# An antibody Fv against a Rap1a immunity protein domain

A proline at the head of a helix was the landmark of this site, with loops of the antibody's heavy chain gathered around it. It belongs to the target, a Rap1a immunity protein domain-containing protein from Erythrobacteraceae. All structures and outcomes here were computed predictions, untested by experiment.

Target sequence: MRAATLTIAAALAFAAPLHAQQGEDYTPAFSAEDDLDCAIFIGAIMAEMEAEMTPDNQIGLTSALTYFVGRYEAQRGTDLMQAFTDRYPVYLQRNPAEIEQTCSVRMRSFAARLQVSGSALTRLQPPRPAQQGDTAPQE

Starting Fv: VH: QITLKESGPTLVKPTQTLTLTCTFSGFSLTSIAVGVSWIRQPPGKALEWLALIFGNRNKINNPSLKSRLTVTKDTSKNQVVLTMTNMDPVDTATYYCARIQPLIGLLYWGQGTLVTVSS VL: DIQMTQSPSSLSTSVGDRVTITCRASQGINGQYAWYQQKPGKAPKLLIYEATWRQSGVASRFSGSGSGTDFTFTISSLQPEDVATYFCQQHNANGTTFGQGTKLEIK

The two are predicted to dock like this:
């Protein structure tokens, strides 16, 4: 069983994207602050969902949250408390519909890339030998 | 728990202005992560979205009706108010308010109120 | 603006059958996509969001799929309590659009 690869792919498949990621590499389309806004947005969604959370959407939202935080830290460093404190007043003034649209597209693109990569890795796993280990001890 | 309820007149004459109030409980409309939306449904017909207001007062109106629609909120009363001008018999519908949660959709709905427009 | 064309407009089939309902967006969706169930005299109920995620408490026989402009809602084995009208919905920064609905009946 390919539990680790399947678990990651299955969890992210529930967030499957509406369209394929665009192929424009190296375009600085999003700032670290855009990444931080998506992290704040997802955290707020999770806080509002509470009783309506399912295991699958909790995995999906947590995966997206950590993705955006990781992108932020790669660019600005690891002082998240200061980062959130500085950014939150700006975030509160933004248009929620625009944040939703932007972050949803980015979440779906990320999920799609992970699913494709997970499928590719599953195909690279060596086949299990059919009962060739008959010389095994008492198992 | 989370509830929403529509209130206002059930009978309106053509050309009059309709004012509907959505009163909700179990949440405050202060977070940008939630909004309240108005939707209507003529008898036997499809749902039509009318307007949306978020906790930070950002709002969006259906562009086909935007000159007729005003949506506002009163945070202290947990209310959202829809005003629709120049009512016509084709506007006869059940009017719903619903809580929208970005990314998720319209999870919590009021029971709806039928508004009939006739002489 | 985005139009949502839902098909079929009505469907009559047997308990245990697989049901498929489709929606086509007039252009690609850069936003949220959902499916709702509505029974007579009641408000709609959210079943599926983000095209594929099942809402809490929704039976596993309900599923959604699709991306871009083409979206599918499936009931794997129709039950009597599934008699209802089903709506697709998109939502983006410019607003919300619903499909015309599919009335599902048994037999």
């Amino acid at each position: 069983m390919r539990a680790a690869t399947l678990t990651i792919a299955a969890a992210l498949a529930f967030a499957a994207p509406l369209h394929a990621q665009q192929g424009e590499d190296y375009t600085p389309a999003f700032s670290a602050e855009d990444d931080l806004d998506c992290a704040i947005f997802i955290g707020a969604i999770m806080a509002e969902m509470e009783a309506e959370m399912t295991p699958d959407n909790q995995i999906g939202l947590t995966s997206a949250l950590t993705y955006f935080v990781g992108r932020y830290e790669a660019q600005r460093g690891t002082d998240l408390m200061q980062a959130f404190t500085d950014r939150y007043p700006v975030y509160l003034q933004r248009n929620p519909a625009e944040i939703e649209q932007t972050c949803s597209v980015r979440m779906r693109s990320f999920a799609a890339r992970l699913q494709v990569s997970g499928s590719a890795l599953t195909r690279l796993q060596p086949p299990r030998p059919a009962q060739q280990g008959d010389t095994a001890p008492q198992e | 728990q989370i509830t929403l309820k529509e209130s206002g007149p059930t009978l309106v004459k053509p050309t009059q202005t309709l004012t509907l109030t959505c009163t909700f409980s179990g949440f405050s409309l202060t977070s940008i992560a939630v909004g309240v939306s108005w939707i209507r449904q003529p008898p036997g017909k499809a749902l039509e979205w009318l307007a949306l207001i978020f906790g930070n007062r950002n709002k969006i109106n259906n562009p086909s009706l935007k000159s007729r629609l005003t949506v506002t909120k009163d945070t202290s009363k947990n209310q959202v108010v829809l005003t629709m001008t120049n009512m016509d018999p084709v506007d006869t519908a059940t009017y719903y308010c619903a809580r929208i949660q970005p990314l998720i959709g319209l999870l919590y709905w009021g029971q709806g109120t039928l508004v009939t427009v006739s002489s | 603006d985005i139009q949502m064309t839902q098909s079929p407009s009505s469907l009559s089939t047997s308990v245990g059958d697989r049901v498929t309902i489709t929606c086509r967006a007039s252009q690609g969706i850069n936003g949220q996509y959902a499916w709702y169930q509505q029974k007579p005299g009641k408000a709609p109920k959210l079943l599926i969001y983000e095209a594929t995620w099942r809402q809490s408490g929704v039976a596993s026989r309900f599923s959604g799929s699709g991306s871009g402009t083409d979206f599918t809602f499936t009931i794997s084995s129709l039950q009597p309590e599934d008699v209802a009208t089903y709506f697709c919905q998109q939502h983006n920064a410019n607003g919300t659009t619903f499909g015309q609905g599919t009335k599902l009946e048994i037999k």

HC and LC mark the binder's heavy and light chains, each numbered sequentially. Every mutant was built on and compared with the current lead, initially the starting Fv.

## HC Ile104→Val / LC Asn92→Gly

The HC Ile104→Val / LC Asn92→Gly mutant was predicted to bind about as tightly as the current lead, and was set aside. In CDR-H3, the shorter valine still reached target Met49. In CDR-L3, asparagine had rested against target Gln101, which glycine only grazed. LC Trp53 and LC Ser56 also lost contacts, suggesting that this part of the interface had some slack.

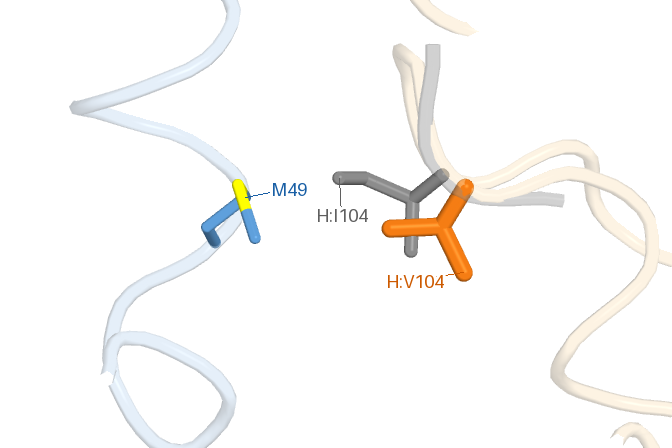
HC Ile104→Val beside target Met49, with the old side chain gray, the new one orange and the target blue. In every panel, a dashed line is a polar contact in that particular model; some don't hold up in repeat predictions, and the text doesn't count them.

## HC Phe54→Tyr

Following HC Phe54→Tyr, the target was expected to be bound better, and this mutant became the current lead. Both rings lay against target Pro96 and Ala97 from CDR-H2. Tyrosine keeps the flat face that suits a proline and adds a hydroxyl, but no new hydrogen bond appeared, so the contacts left the gain unexplained.

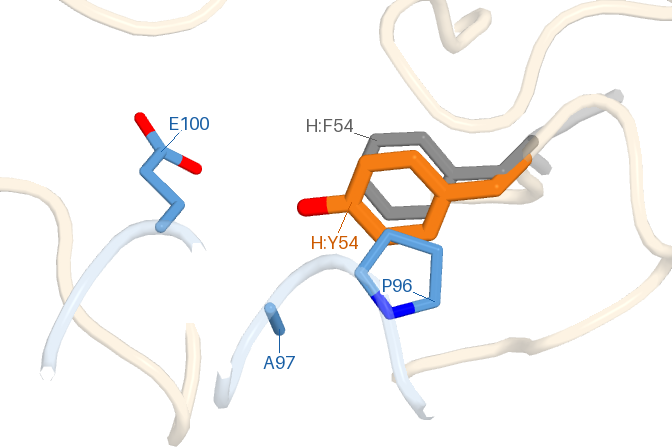
HC Phe54→Tyr with target Pro96, Ala97 and Glu100.

## HC Asn56→Asp

Modelling suggested that HC Asn56→Asp severely hindered recognition of the target, and it was dropped. This CDR-H2 asparagine had hydrogen-bonded to the backbone of target Leu92 and Arg94 while touching Pro96. The mutant could not be placed reliably. Aspartate has a similar shape but no side-chain hydrogen to donate, so it probably set a negative charge against backbone oxygens.

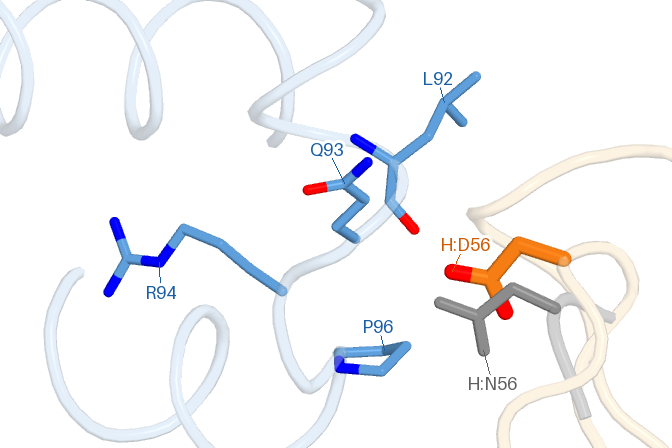
HC Asn56→Asp with target Leu92, Gln93, Arg94 and Pro96.

## LC Asn30→Ser

I called LC Asn30→Ser neutral for predicted binding, and the current lead stood. The CDR-L1 asparagine had leaned on target Gln101 and Val105. Serine instead hydrogen-bonded to target Gln101 and, through its backbone, Arg108, while LC Gln32 engaged target Glu100. The new interactions apparently just offset the lost packing.

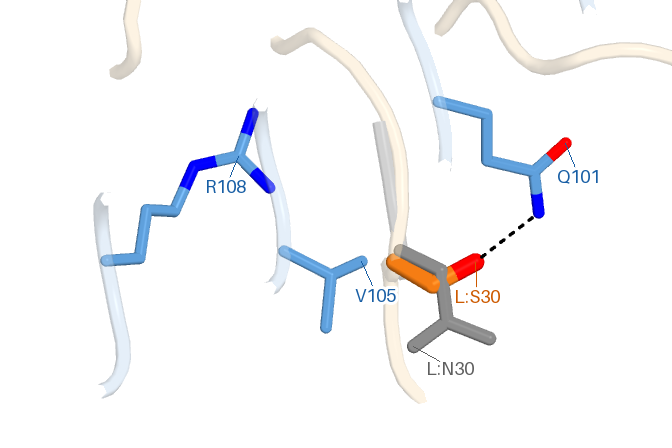
LC Asn30→Ser with target Gln101, Val105 and Arg108.

## HC Ile60→Asn / HC Arg99→Ser

Computed binding for HC Ile60→Asn / HC Arg99→Ser was essentially unaltered, and neither change was kept. The first removed a glancing CDR-H2 contact with target Ala97, and the second a CDR-H3 salt bridge to target Glu48. Among other rearrangements, HC Ser31 picked up a hydrogen bond to that glutamate, which may have compensated.

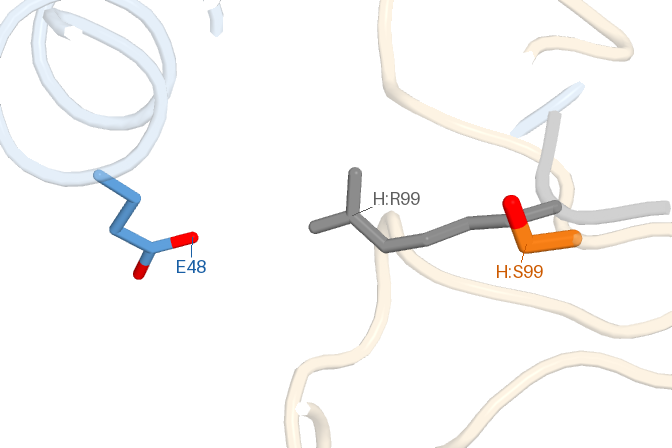
HC Arg99→Ser with target Glu48.

## HC Ile32→Ser

Taken alone, HC Ile32→Ser gave a mutant predicted to bind about as tightly as the current lead, which stayed in place. The CDR-H1 isoleucine had covered target Tyr91, Leu92 and Pro96, whereas serine reached only the proline. The binder shifted on the target, perhaps absorbing the loss of hydrophobic contact.

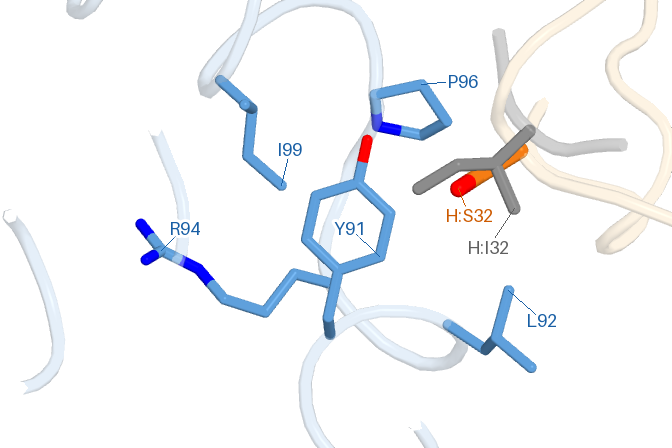
HC Ile32→Ser with target Tyr91, Leu92 and Pro96.

## LC Tyr49→Gln

After LC Tyr49→Gln, the target was predicted to be bound better, and the change was carried forward. This framework position hydrogen-bonded to target Asn57 with either side chain. Elsewhere, HC Ile32 gained contact with target Phe41, and HC Asn56 came off target Pro96. The slimmer, more flexible glutamine may have let the Fv settle differently, though the local contacts offered no clear reason.

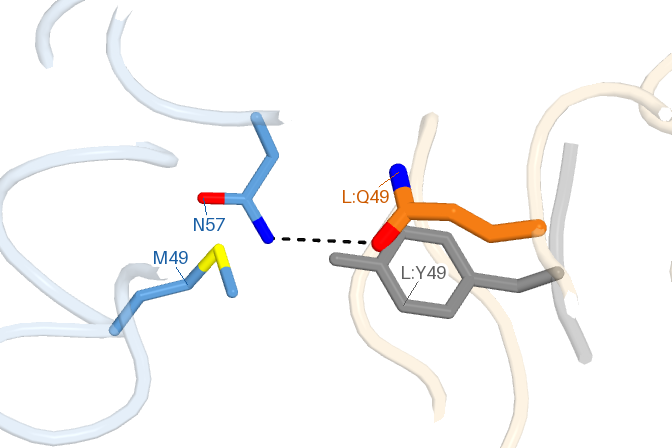
LC Tyr49→Gln with target Met49 and Asn57.

## HC Tyr108→Leu

Modelling suggested that HC Tyr108→Leu did not appreciably affect recognition, so tyrosine stayed. From the end of CDR-H3, it had touched and hydrogen-bonded to target Glu52, while leucine made no lasting contact. That bond seemed to be worth little, as is common where water can substitute.

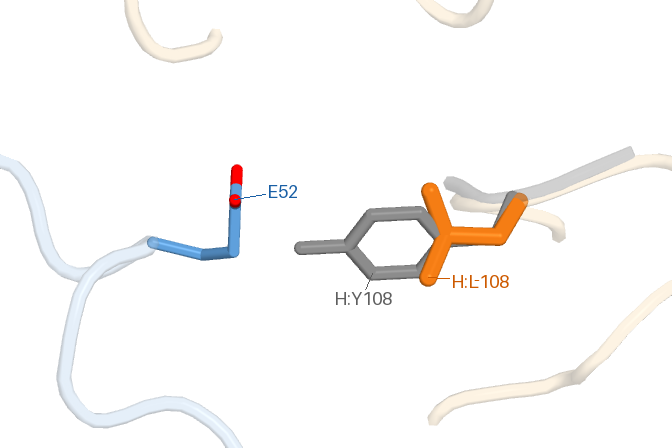
HC Tyr108→Leu with target Glu52.

## HC Tyr54→Glu

I called HC Tyr54→Glu a heavy loser for predicted binding, and it was discarded. The ring had covered target Pro96 and Ala97, and with glutamate no dependable complex emerged. Loss of that nonpolar cover was a likely cause, possibly worsened by repulsion from nearby target Glu100.

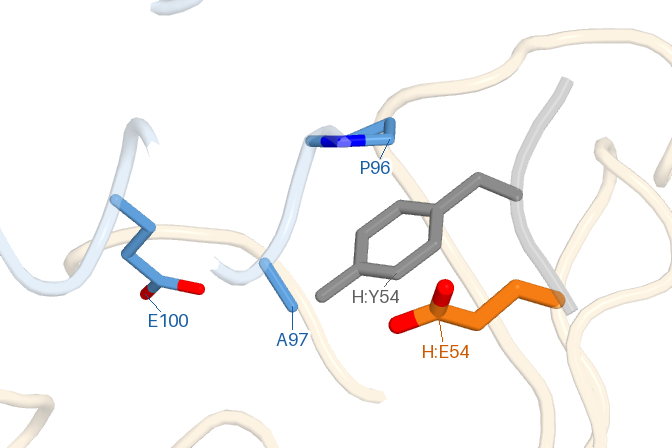
HC Tyr54→Glu with target Pro96, Ala97 and Glu100.

## HC Asn56→Leu

Computed binding for HC Asn56→Leu was weaker, so asparagine was retained. Leucine could not make the hydrogen bonds to the backbone of target Leu92 and Arg94, and merely brushed Leu92. Neighbouring HC Tyr54 also lost its hold on target Pro96 and Ala97. Together with the aspartate result, this suggested that a neutral hydrogen-bond donor anchored CDR-H2.

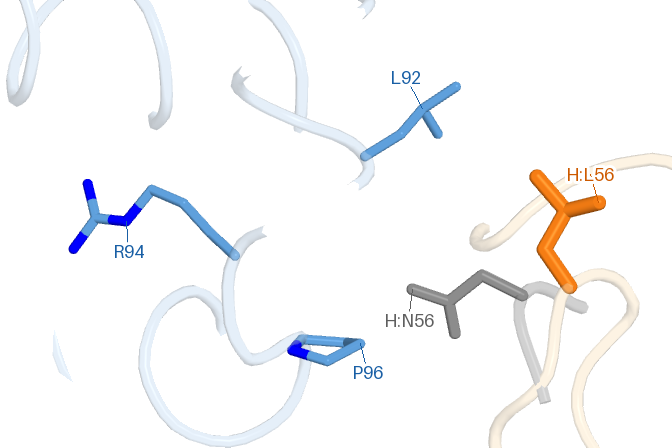
HC Asn56→Leu with target Leu92, Arg94 and Pro96.

## HC Tyr54→Trp

On its own, HC Tyr54→Trp was predicted to leave the Fv binding less tightly than the current lead, and it was not kept. Tryptophan still met target Pro96 but lost Ala97, and HC Ile32 parted from target Phe41. The larger double ring presumably fitted this small patch less well than tyrosine.

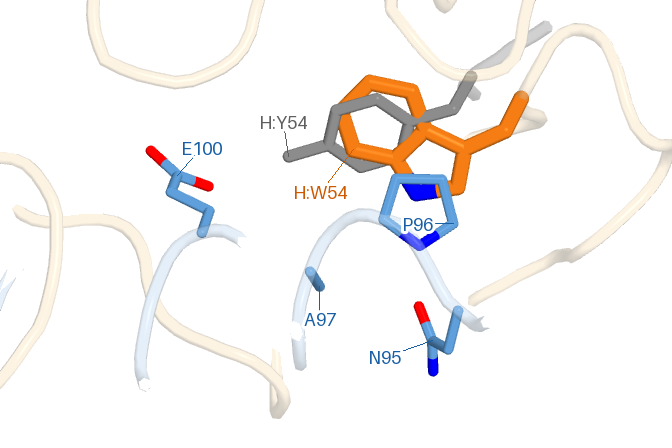
HC Tyr54→Trp with target Asn95, Pro96, Ala97 and Glu100.

## HC Tyr54→Glu / LC Glu50→Tyr

Following HC Tyr54→Glu / LC Glu50→Tyr, the target was expected to be bound far worse, and the pair was rejected. The changes removed the ring over target Pro96 and Ala97 and the CDR-L2 charge that had paired with target Arg108. No trustworthy placement resulted. Because HC Tyr54→Glu had already been very damaging alone, the cost of the LC change could not be judged.

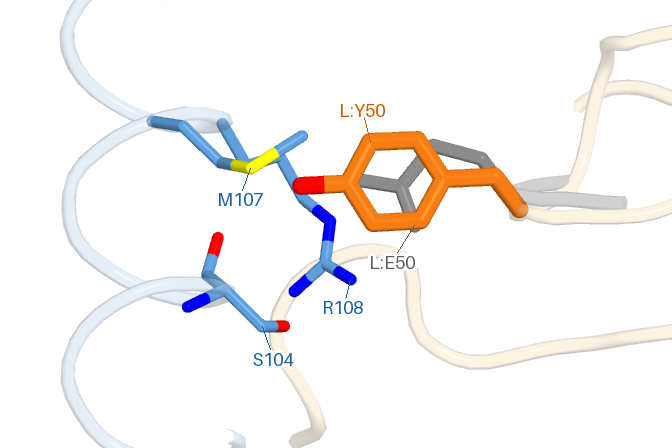
LC Glu50→Tyr, laid onto the earlier design's pose, with target Ser104, Met107 and Arg108.

## LC His91→Arg

Modelling suggested that LC His91→Arg enhanced recognition, and this mutant became the current lead. In CDR-L3, histidine's hydrogen bond to target Glu100 gave way to a salt bridge. Arginine's reach and steady positive charge probably suited that carboxylate better. HC Asn56 also regained target Pro96, while HC Leu107 left target Glu52.

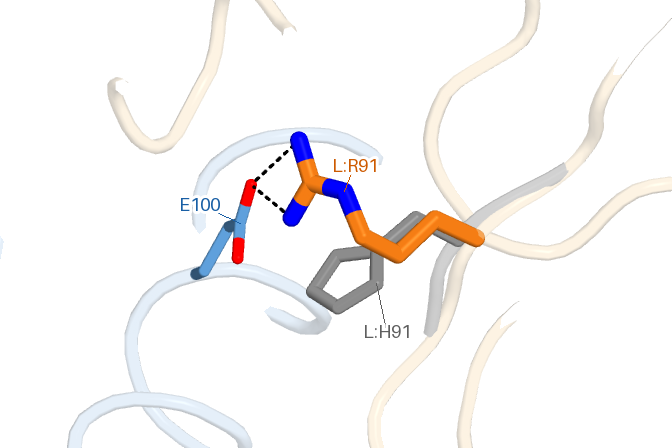
LC His91→Arg with target Glu100.

## HC Ala33→Val / LC Ile29→Lys

I called HC Ala33→Val / LC Ile29→Lys a winner for predicted binding, and both changes were kept. In CDR-H1, valine preserved alanine's contacts with target Ala44 and Ile45 and extended to Phe41. LC position 29 made no stable contact before or after, but its CDR-L1 neighbours gained packing against target Glu100, Gln101 and Val105. Either fuller hydrophobic contact or an adjusted LC loop could have been responsible.

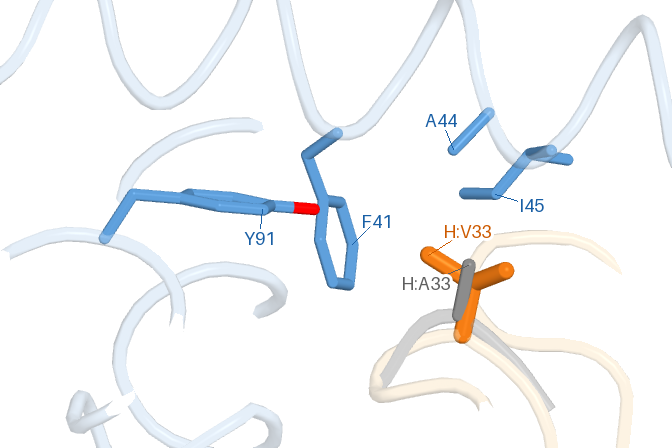
HC Ala33→Val with target Phe41, Ala44, Ile45 and Tyr91.

## HC Arg57→Asp / HC Leu103→Phe

Computed binding for HC Arg57→Asp / HC Leu103→Phe was tighter, and the pair was adopted. HC position 57, in CDR-H2, had no persistent target contact in either form. In CDR-H3, leucine had nestled among target Phe41, Ile45, Glu100, Ser104 and Met107. Phenylalanine kept these contacts and the backbone hydrogen bond to target Glu100, and also reached target Ile42 and Cys103.

Better filling of this groove between helices was a plausible explanation. However, HC Asn58, next to the other change, gained a hydrogen bond to the backbone of target Arg94, and neither change was tested alone.

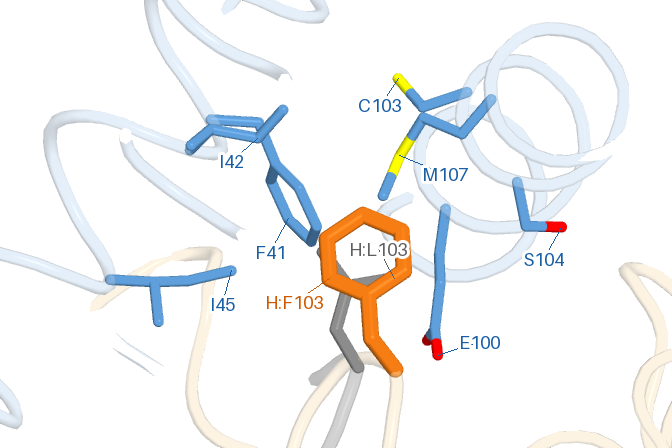
HC Leu103→Phe with target Phe41, Ile42, Ile45, Glu100, Cys103, Ser104 and Met107.

## The resulting design

The best design carried HC Ala33→Val / Phe54→Tyr / Arg57→Asp / Leu103→Phe and LC Ile29→Lys / Tyr49→Gln / His91→Arg. It was predicted to bind far better than the starting Fv, with a confidently modelled interface.

Final Fv: VH: QITLKESGPTLVKPTQTLTLTCTFSGFSLTSIVVGVSWIRQPPGKALEWLALIYGNDNKINNPSLKSRLTVTKDTSKNQVVLTMTNMDPVDTATYYCARIQPFIGLLYWGQGTLVTVSS VL: DIQMTQSPSSLSTSVGDRVTITCRASQGKNGQYAWYQQKPGKAPKLLIQEATWRQSGVASRFSGSGSGTDFTFTISSLQPEDVATYFCQQRNANGTTFGQGTKLEIK

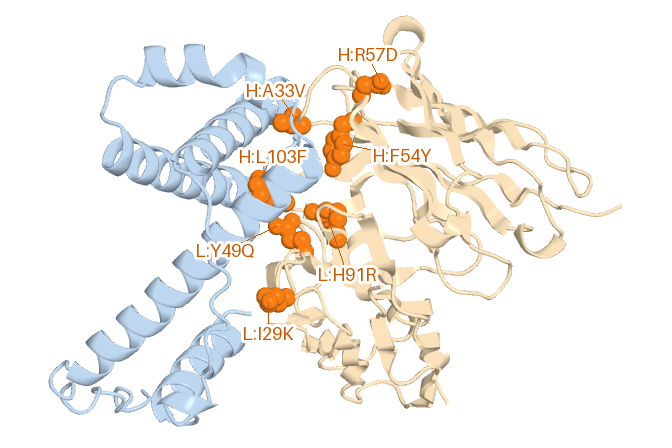
The whole final complex, with the target pale blue, the binder pale orange and side chains that differ from the start as orange spheres.

## What the target wanted from a binder

Over target Pro96 and Ala97, the predictions favored tyrosine at HC 54, ahead of phenylalanine and tryptophan. Beside it they favored asparagine at HC 56, hydrogen-bonding to the target backbone. The hydrophobic surface around target Phe41 and Ile45 accommodated HC Phe103 and HC Val33, although each arrived with a second change.

Among polar contacts, the predictions favored arginine at LC 91 opposite target Glu100, and glutamine at LC 49 opposite target Asn57. LC Glu50 kept its salt bridge to target Arg108, but its value was never isolated. HC 32, 60, 99, 104 and 108 and LC 30 and 92 tolerated the replacements tried.

The changes to avoid, by these predictions, lay around the target's proline: an oversized ring at HC 54, a nonpolar side chain at HC 56 and, above all, a negative charge at either position.